Engineer: This site mixes charged side chains with aromatic and aliphatic ones along its helices, so a binder has to cover greasy surface without leaving buried charges unpartnered. The target is a lysozyme inhibitor LprI N-terminal domain-containing protein from Pseudoalteromonadaceae.

Its sequence is: MIKNNSLTLLCALILLFTENALSMDDCILDDKATTNEAKKYIQCLDRNIANLKRTQKTWINKLNLDLEKIQEDTGNTQLLPIFTRSLTSHTRFLEDSCRWRYLQKMPNATQAAIVYKRCEILLLDQYIATLKQPL

The starting antibody Fv is: VH: QVQLVQSGAEVKKPGSSVKVSCKASGGEFFLYTFHWVRQAPGQGLEWMGEINILYDTTDYNQRFKGRVTITADESTSTAYMELSSLRSEDTAVYYCARGPSFPPFPAFMIWGQGTLVTVSS VL: DIVMTQTPLSLSVTPGQPASISCRSSQSLGEYYFALNLHWYLQKPGQSPQLLIYEISERASGVPDRFSGSGSGTDFTLKISRVEAEDVGVYYCMQISEDILTFGQGTKLEIK

Backbone model:
């Protein structure tokens, strides 16, 4: 094994992780943003949310197939129902966790929308990380 | 306090068009989706369509088959609904309603006062 | 397209007695993410519709606790534990799916 391969391998692994994930934009909003800049920022957050939701769906579909096989092989009939319940529980947690952050910014509707979307991105990213854990 | 104020009642002849306005006071106009809902006398509520202000995208109830056009003017914070080729059965109260587009919060949906449109010969 | 079916379409109730209104969707509605859930409106005579219950069971601001909502999947229920004279009007279930609002036919509540 070549002595400099560990740095090359680390860079390749970093690139593979970035290439295997959907592209995420760096969304930036300045403190003195205009209304049009706020619109573009929110649209940027929405693109990131859409990408995360597609990634989440892909991993859920993969896990459904893998867990169905394991349930069939082992006879553990509670496996898929409990996995499905984890999806429902996360969706509820996400909505409630982000909803109170939205409400605490009102009546500033722009900031309320922004904090909700940032919260949504964080919780989607966290849930996807749990889905990616090896079985 | 956010309010939706609609234009006044109209009397129209069959075959003509009507354009109803819905002016929003307060709040950030572009953060909302505006819906149009009508109610014929003694009848239920019928969704006509919507406009998402931020994306300037519309969706229409196919029952109206292209007779409805929904637009918005951000500079005046006003949504519009135009119904063409009017028939007597289009006599109804026309409501606008708005709610946050992202996230959708039905608890924050508010309604205009309604606009009576009467279509008669 | 989702169809919302209410029963009964008319309800006559003695004051102080309970009332129950059913709403059935043609497709299963999501349990969470309230854009896909079921909501209830009350339209009092001569007024615009007013939100009564949102997200199946949450009372809107100012709604008395005698109103309750329940259900899941395709079947939803609005209950009034003790009907009062001020409850007269038409009750609508409503759902939002893919930015489309769909209403039930309405249930007219009257006092006997």
């Amino acid at each position: 094994m070549i002595k400099n391969n560990s740095l090359t391998l680390l860079c390749a692994l970093i690139l593979l992780f970035t290439e295997n994930a959907l592209s995420m934009d760096d969304c930036i909003l300045d403190d003195k943003a205009t209304t049009n800049e706020a619109k573009k920022y929110i649209q940027c957050l929405d693109r990131n949310i859409a990408n995360l939701k597609r990634t989440q769906k892909t991993w859920i579909n993969k896990l459904n197939l893998d867990l169905e096989k394991i349930q069939e092989d082992t006879g553990n009939t509670q496996l898929l129902p409990i996995f499905t319940r984890s999806l429902t529980s996360h969706t509820r947690f996400l909505e409630d966790s982000c909803r109170w952050r939205y409400l605490q910014k009102m009546p500033n509707a722009t900031q309320a929308a922004i904090v909700y979307k940032r919260c949504e991105i964080l919780l989607l990213d966290q849930y996807i990380a749990t889905l990616k854990q090896p079985l | 306090q956010v309010q939706l104020v609609q234009s006044g009642a109209e009397v129209k002849k069959p075959g003509s068009s009507v354009k109803v306005s819905c002016k929003a006071s307060g709040g950030e106009f572009f953060l909302y989706t505006f819906h149009w809902v009508r109610q014929a006398p003694g009848q239920g509520l019928e969704w006509m369509g919507e406009i998402n202000i931020l994306y300037d995208t519309t969706d229409y109830n196919q029952r109206f088959k292209g007779r409805v056009t929904i637009t918005a003017d951000e500079s005046t914070s006003t949504a519009y609904m135009e119904l063409s080729s009017l028939r007597s059965e289009d006599t109804a109260v026309y409501y606008c309603a708005r709610g946050p587009s992202f996230p959708p919060f039905p608890a924050f949906m508010i309604w205009g006062q309604g606009t009576l449109v009467t279509v008669s010969s | 397209d989702i169809v919302m079916t209410q029963t009964p379409l008319s309800l006559s109730v003695t004051p102080g007695q309970p009332a129950s209104i059913s709403c059935r969707s043609s497709q299963s509605l999501g349990e969470y993410y309230f854009a896909l859930n079921l909501h209830w409106y009350l339209q009092k005579p001569g007024q615009s519709p007013q939100l009564l219950i949102y997200e199946i069971s949450e009372r809107a601001s100012g709604v008395p606790d005698r109103f309750s909502g329940s259900g899941s999947g395709t079947d939803f229920t609005l209950k009034i534990s003790r009907v009062e004279a001020e409850d007269v009007g038409v009750y609508y279930c409503m759902q939002i799916s893919e930015d489309i609002l769909t209403f039930g036919q309405g249930t007219k509540l009257e006092i006997k």

Analyst: All structures and outcomes here are computed rather than measured, with each effect inferred by comparing predicted interfaces. Binder residues are marked VH or VL and numbered sequentially along each chain.

Engineer: The first step is VH P103D/VL Y33E. VH Pro103 rests against target Tyr102 and Tyr116, while VL Tyr33 grazes target Glu95. What happens?

Analyst: Predicted affinity decreases sharply, and no reliable pose emerges. A carboxylate beside aromatic rings or another acid may be costly, but neither substitution can be blamed alone. The starting design remains the current lead.

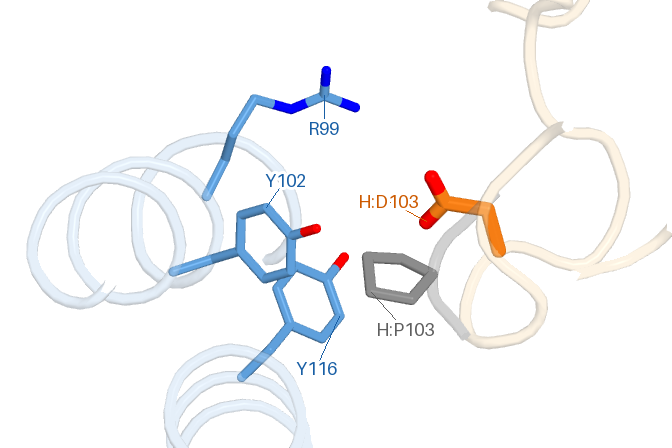
VH P103D is shown with the old side chain in gray, the new one in orange, and target Arg99, Tyr102 and Tyr116 in blue. Only one of the repeated predictions is pictured each time, with dashes for its possible hydrogen bonds; a bond that most other predictions lack is treated as absent in the text.

Engineer: What about VH E28R/F105W? VH Glu28 skims target Thr110, and VH Phe105 lies against target Arg99 and Tyr102.

Analyst: The pair underperforms badly in silico and cannot be placed with confidence. The larger indole may not fit, or the charge reversal may be unwelcome near a lysine-bearing surface.

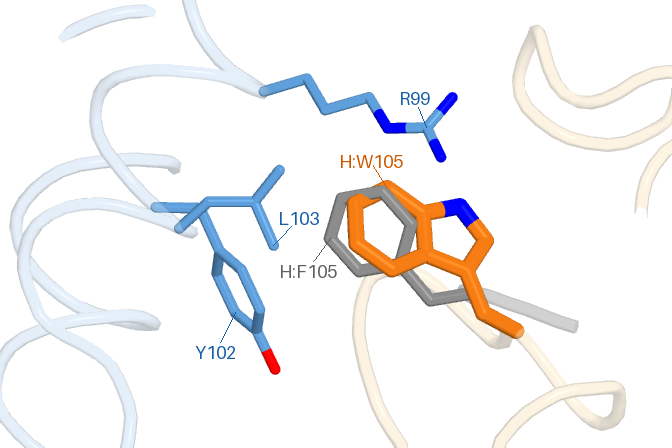
VH F105W is shown with target Arg99, Tyr102 and Leu103.

Engineer: In VH F30Q/VL Y32Q, two rings become amides. VH Phe30 contacts target Thr35, Lys39 and Ile42, and VL Tyr32 just reaches target Thr91.

Analyst: Predicted affinity decreases, with no dependable pose to inspect. Glutamine probably covers the nonpolar parts of that helix less well than phenylalanine, though the VL substitution could also contribute.

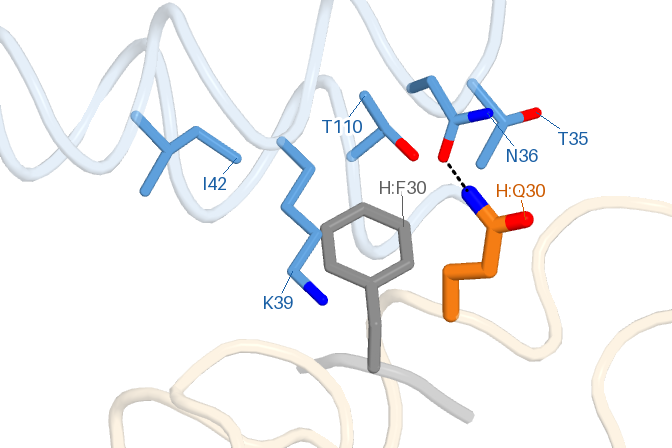
VH F30Q appears beside target Thr35, Lys39 and Ile42.

Engineer: How does VH F102I fare? The original ring leans on target Lys117.

Analyst: Predicted affinity is essentially unchanged. VH Ile102 touches target Ala113 and Lys117, while VH Leu31 loses target Thr110 and VH Phe105 loses target Tyr102. Gains and losses may cancel, and the substitution is not kept.

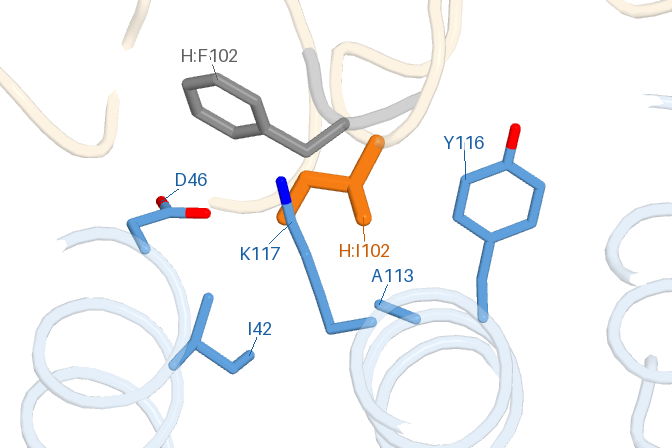
VH F102I is drawn with target Ala113, Tyr116 and Lys117.

Engineer: And VH L54Y, where the leucine sits against target Lys39 and Gln43?

Analyst: It underperforms the current lead by a wide margin in silico. Its placement is uncertain, but a long, rigid phenol plausibly needs more room than this helix face allows.

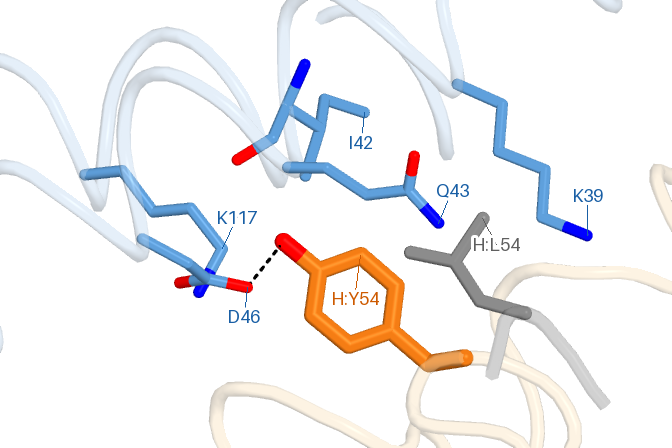
VH L54Y is shown near target Lys39, Ile42 and Gln43.

Engineer: VH P103E replaces the proline beside target Tyr102 and Tyr116, this time as a single substitution.

Analyst: It performs about as well as the current lead in silico and is not adopted. VH Glu103 makes no lasting target contact, which suggests that the proline's packing is dispensable. Negative charge at this position is therefore unlikely to explain the first step by itself.

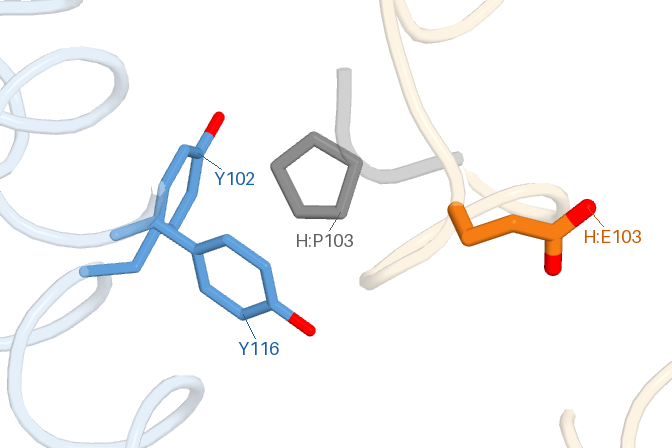
VH P103E appears with target Tyr102 and Tyr116.

Engineer: What does VH L31W do? That leucine meets target Ala109 and Thr110.

Analyst: Predicted affinity decreases steeply, and no trustworthy complex results. Those small target residues probably let the loop approach closely, leaving little space for tryptophan.

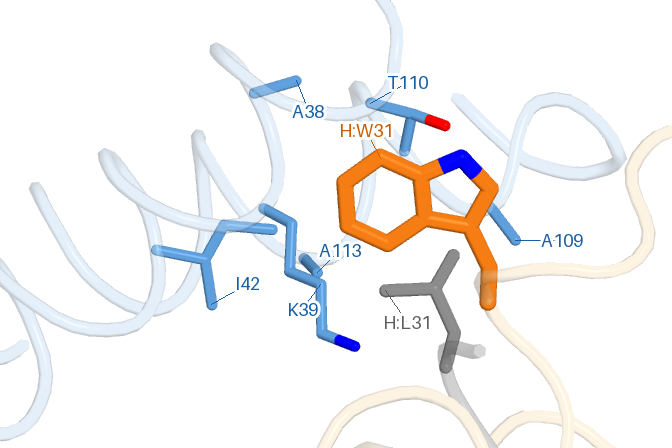
VH L31W is drawn with target Ala109, Thr110 and Ala113.

Engineer: Take VH F30L/F108Y. VH Phe30 covers target Thr35, Lys39 and Ile42, and VH Phe108 touches target Tyr102 and Leu103.

Analyst: This variant strongly underperforms in silico, its pose unresolved. Leucine may cover too little of the first patch, or the added hydroxyl may be buried without a partner at the second.

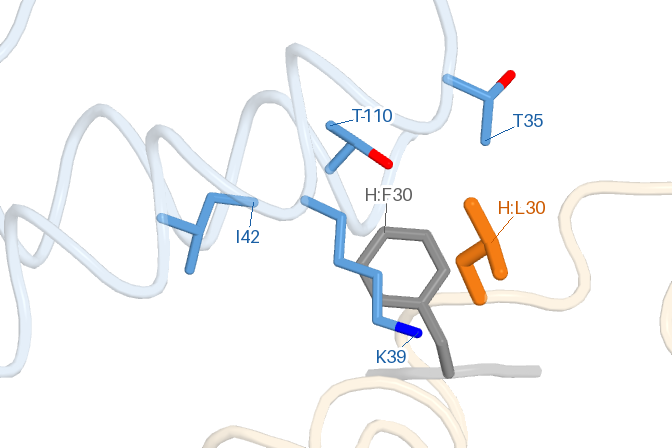
VH F30L is shown beside target Thr35, Lys39 and Ile42.

Engineer: VH L31Y puts a tyrosine where leucine contacts target Ala109 and Thr110. What follows?

Analyst: A decrease in predicted affinity. VH Tyr31 reaches target Ile42 and Ala113 and hydrogen-bonds to target Lys117. VH Phe30 gains target Ala38 and Thr110, and VH Tyr32 gains target Ala109, but VH Phe102 loses target Lys117. The ring seems to fit only by rearranging its neighbours, at a cost the added contacts may not repay.

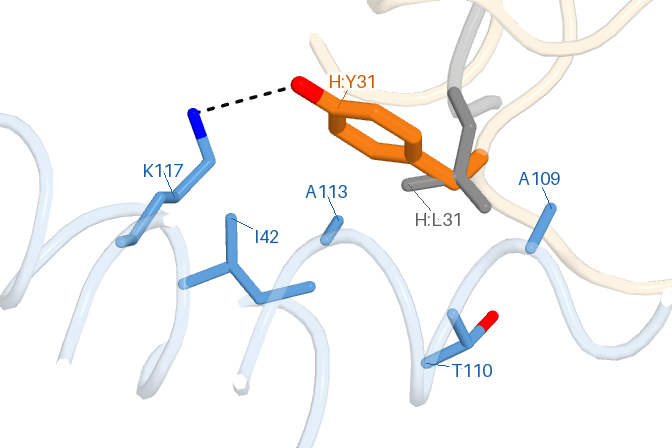
VH L31Y appears with target Ile42, Ala113 and Lys117.

Engineer: And VH L31Y/F102W? That changes both the leucine on target Ala109 and Thr110 and the phenylalanine on target Lys117.

Analyst: Predicted affinity decreases greatly, and the binding geometry is unclear. The loss exceeds that of VH L31Y alone, so the tryptophan likely adds harm, perhaps because both enlarged rings crowd target Lys117.

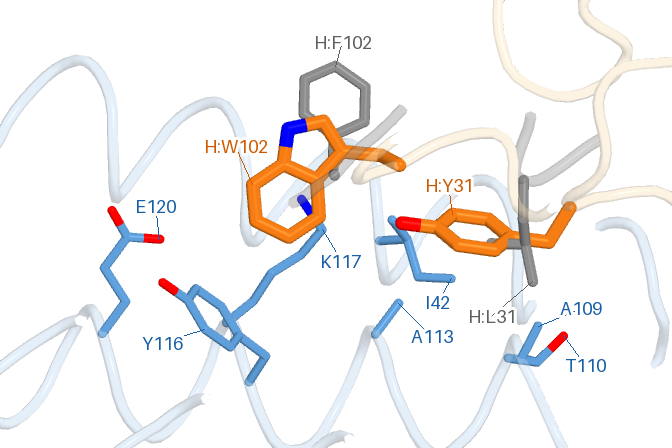
VH L31Y/F102W is drawn with target Ala109, Thr110, Ala113 and Lys117.

Engineer: VH F30P/F102I replaces the ring on target Thr35, Lys39 and Ile42, along with the ring on target Lys117.

Analyst: In silico it underperforms severely, without a credible pose. VH F102I was neutral alone, so suspicion falls on the proline, which removes a broad contact surface and constrains the backbone.

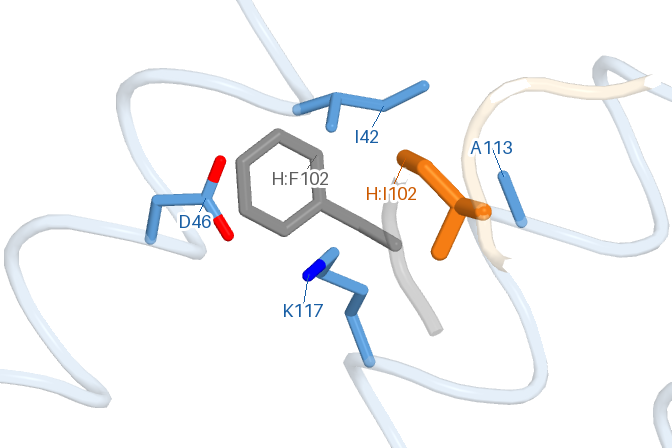
VH F102I is shown near target Ile42, Ala113 and Lys117.

Engineer: What about VL A35P? This CDR-L1 alanine has no consistent contact with the target.

Analyst: Predicted affinity increases, and this variant becomes the current lead. VL Pro35 has no stable contact here either, but neighbouring VL Leu36 now meets target Arg92, while VH Leu31 loses target Thr110. Proline may hold the loop in a shape that presents the leucine to the arginine's aliphatic stem.

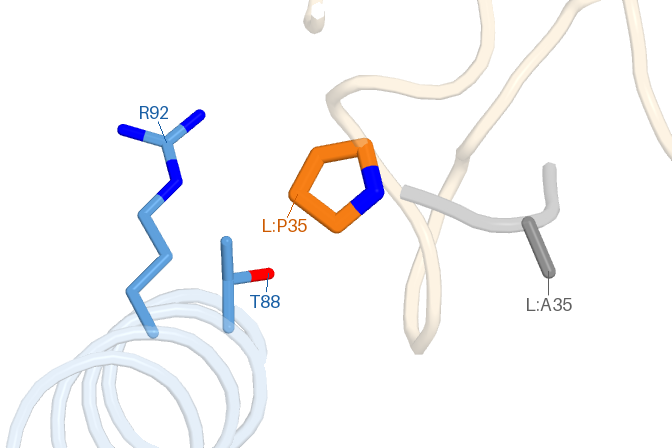
VL A35P appears with target Thr88 and Arg92, with the old binder laid onto the new pose.

Engineer: Next is VH L31F/F102M. In the current lead, VH Leu31 touches target Ala109, and VH Phe102 sits among target Tyr102, Ala113, Tyr116 and Lys117.

Analyst: It underperforms heavily in silico, and its contacts cannot be assigned reliably. That fits the other aromatic substitutions at VH position 31, although flexible methionine may also fill the phenylalanine's space poorly.

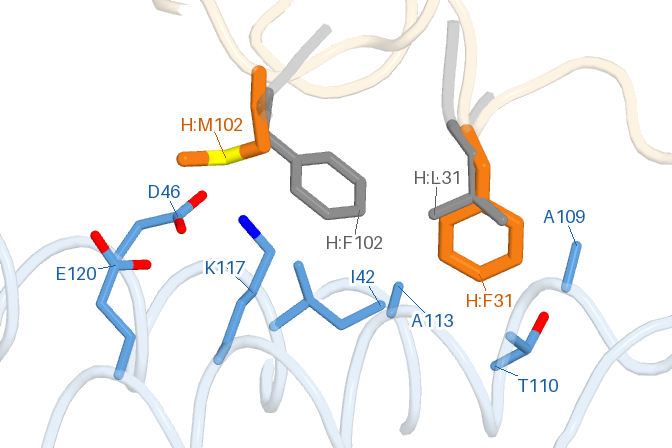
VH L31F/F102M is laid onto the earlier design's pose, beside target Ala109, Ala113 and Lys117.

Engineer: How about VL Y33E/I100T? VL Tyr33 now rests on target Ile60, and VL Ile100 has no regular target partner.

Analyst: The pair outperforms the current lead in silico, and both are carried forward. VL Glu33 only brushes target Lys57 and Thr91, VL Thr100 makes no persistent contact, and VH Tyr55 gains packing against target Asp46. Attraction to the lysine may help, but neither substitution is isolated. VL Y33E also appeared in the first step's large loss, so the accompanying changes seem to matter.

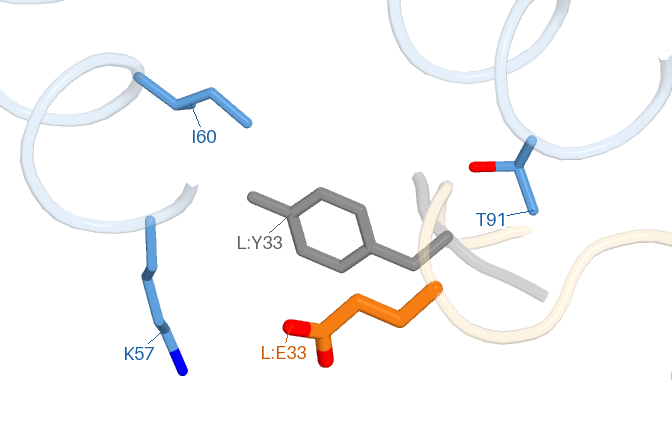
VL Y33E is drawn with target Lys57, Ile60 and Thr91.

Engineer: Consider VH G99P/P104F. VH Gly99 has no settled target contact. VH Pro104 lies against target Tyr102 and Tyr116 and makes a backbone hydrogen bond to target Arg99.

Analyst: Predicted affinity decreases, so the current lead stands. VH Phe104 keeps the hydrogen bond and target Tyr116 but loses target Tyr102. VH Pro99 adds no firm contact, and VL Pro35 loses one it had acquired with target Arg92. Relocating a proline may bend CDR-H3 unfavorably.

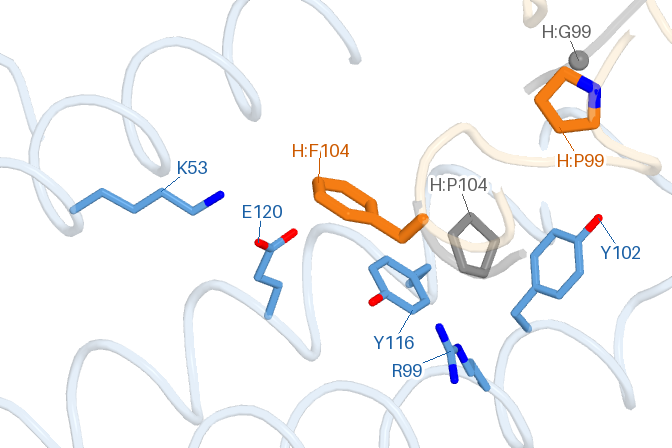
VH G99P/P104F is shown with target Arg99, Tyr102 and Tyr116.

Engineer: And VH P103K/VL P35A? VH Pro103 currently makes a backbone hydrogen bond to target Tyr116, and VL Pro35 nestles against target Thr91 and Arg92.

Analyst: The variant underperforms in silico, and both prolines stay. Neither new residue engages the target consistently, and VH Tyr55 loses its packing against target Asp46. Undoing the favorable VL A35P is a likely cause, though the lysine may share the blame.

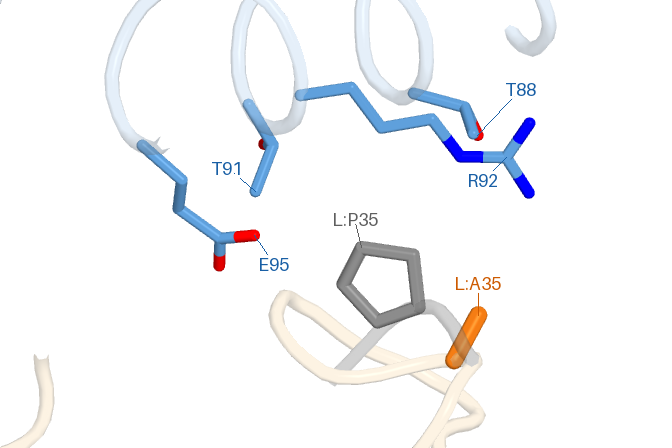
VL P35A appears beside target Thr88, Thr91, Arg92 and Glu95.

Engineer: What comes of VH S101G/VL G30D? Neither original residue keeps a contact with the target.

Analyst: Predicted affinity increases, and both substitutions join the current lead. The new residues also lack stable target contacts, so contacts do not explain the gain. Altered loop shape or longer-range electrostatics are possibilities.

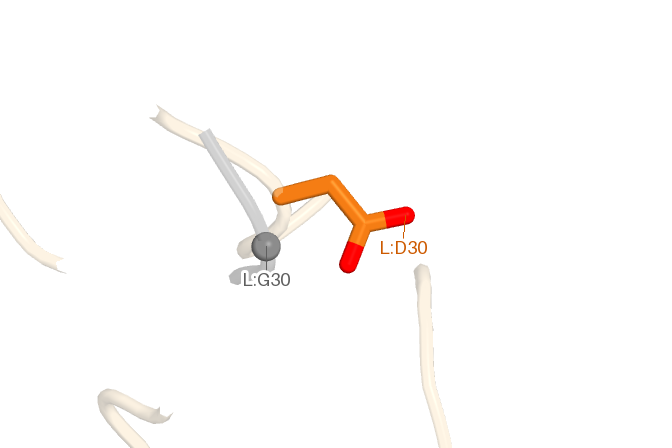
VL G30D is shown with no target residue close enough to draw.

Engineer: Which design is best overall?

Analyst: The one carrying VH S101G and VL G30D/Y33E/A35P/I100T. It far outperforms the start in silico, and its interface is confidently predicted.

Its sequence is: VH: QVQLVQSGAEVKKPGSSVKVSCKASGGEFFLYTFHWVRQAPGQGLEWMGEINILYDTTDYNQRFKGRVTITADESTSTAYMELSSLRSEDTAVYYCARGPGFPPFPAFMIWGQGTLVTVSS VL: DIVMTQTPLSLSVTPGQPASISCRSSQSLDEYEFPLNLHWYLQKPGQSPQLLIYEISERASGVPDRFSGSGSGTDFTLKISRVEAEDVGVYYCMQISEDTLTFGQGTKLEIK

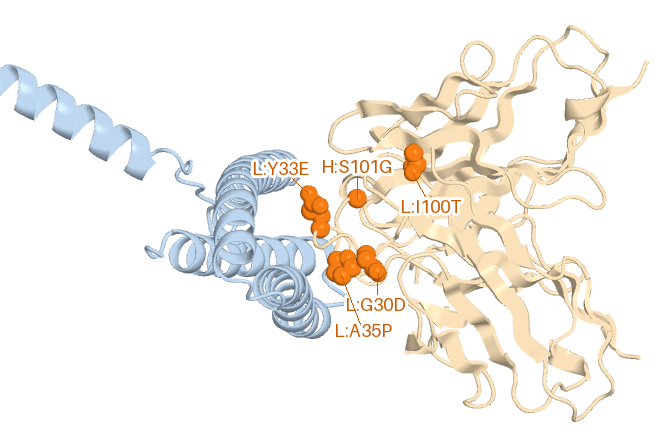
The whole final complex shows the target in pale blue, the binder in pale orange, and side chains that differ from the start as orange spheres.

Engineer: So what does this target want from a binder?

Analyst: The predictions favor closely fitted nonpolar side chains, supported by a few polar links. VH Phe30 spreads a ring over target Thr35, Lys39 and Ile42, while leucine suits VH position 31, against target Ala109, and VH position 54, against target Lys39 and Gln43. VH Phe102, Pro104 and Phe105 gather around target Tyr102, with isoleucine tolerated at VH position 102 in the starting design. VH Tyr55 hydrogen-bonds to target Asp46, and VH Glu74 and VL Glu55 form salt bridges with target Lys39 and Arg99, respectively. No step tests those three links, and VL Glu55 also lies near the like-charged target Glu95.

In CDR-L1, the predictions favor VL Pro35, which ends up against target Thr91 and Arg92. Nearby, VL Leu36 meets the same arginine, and VL Tyr32 covers target Ile60 and Leu87. Acids at VL positions 30 and 33 accompany predicted gains, though only within paired substitutions. The predictions argue against aromatic bulk at VH positions 31 and 54 and, less directly, against replacing VH Phe30 or Pro104 or enlarging the CDR-H3 phenylalanines. They favor preserving the VH packing residues and adjusting the loop positions around them.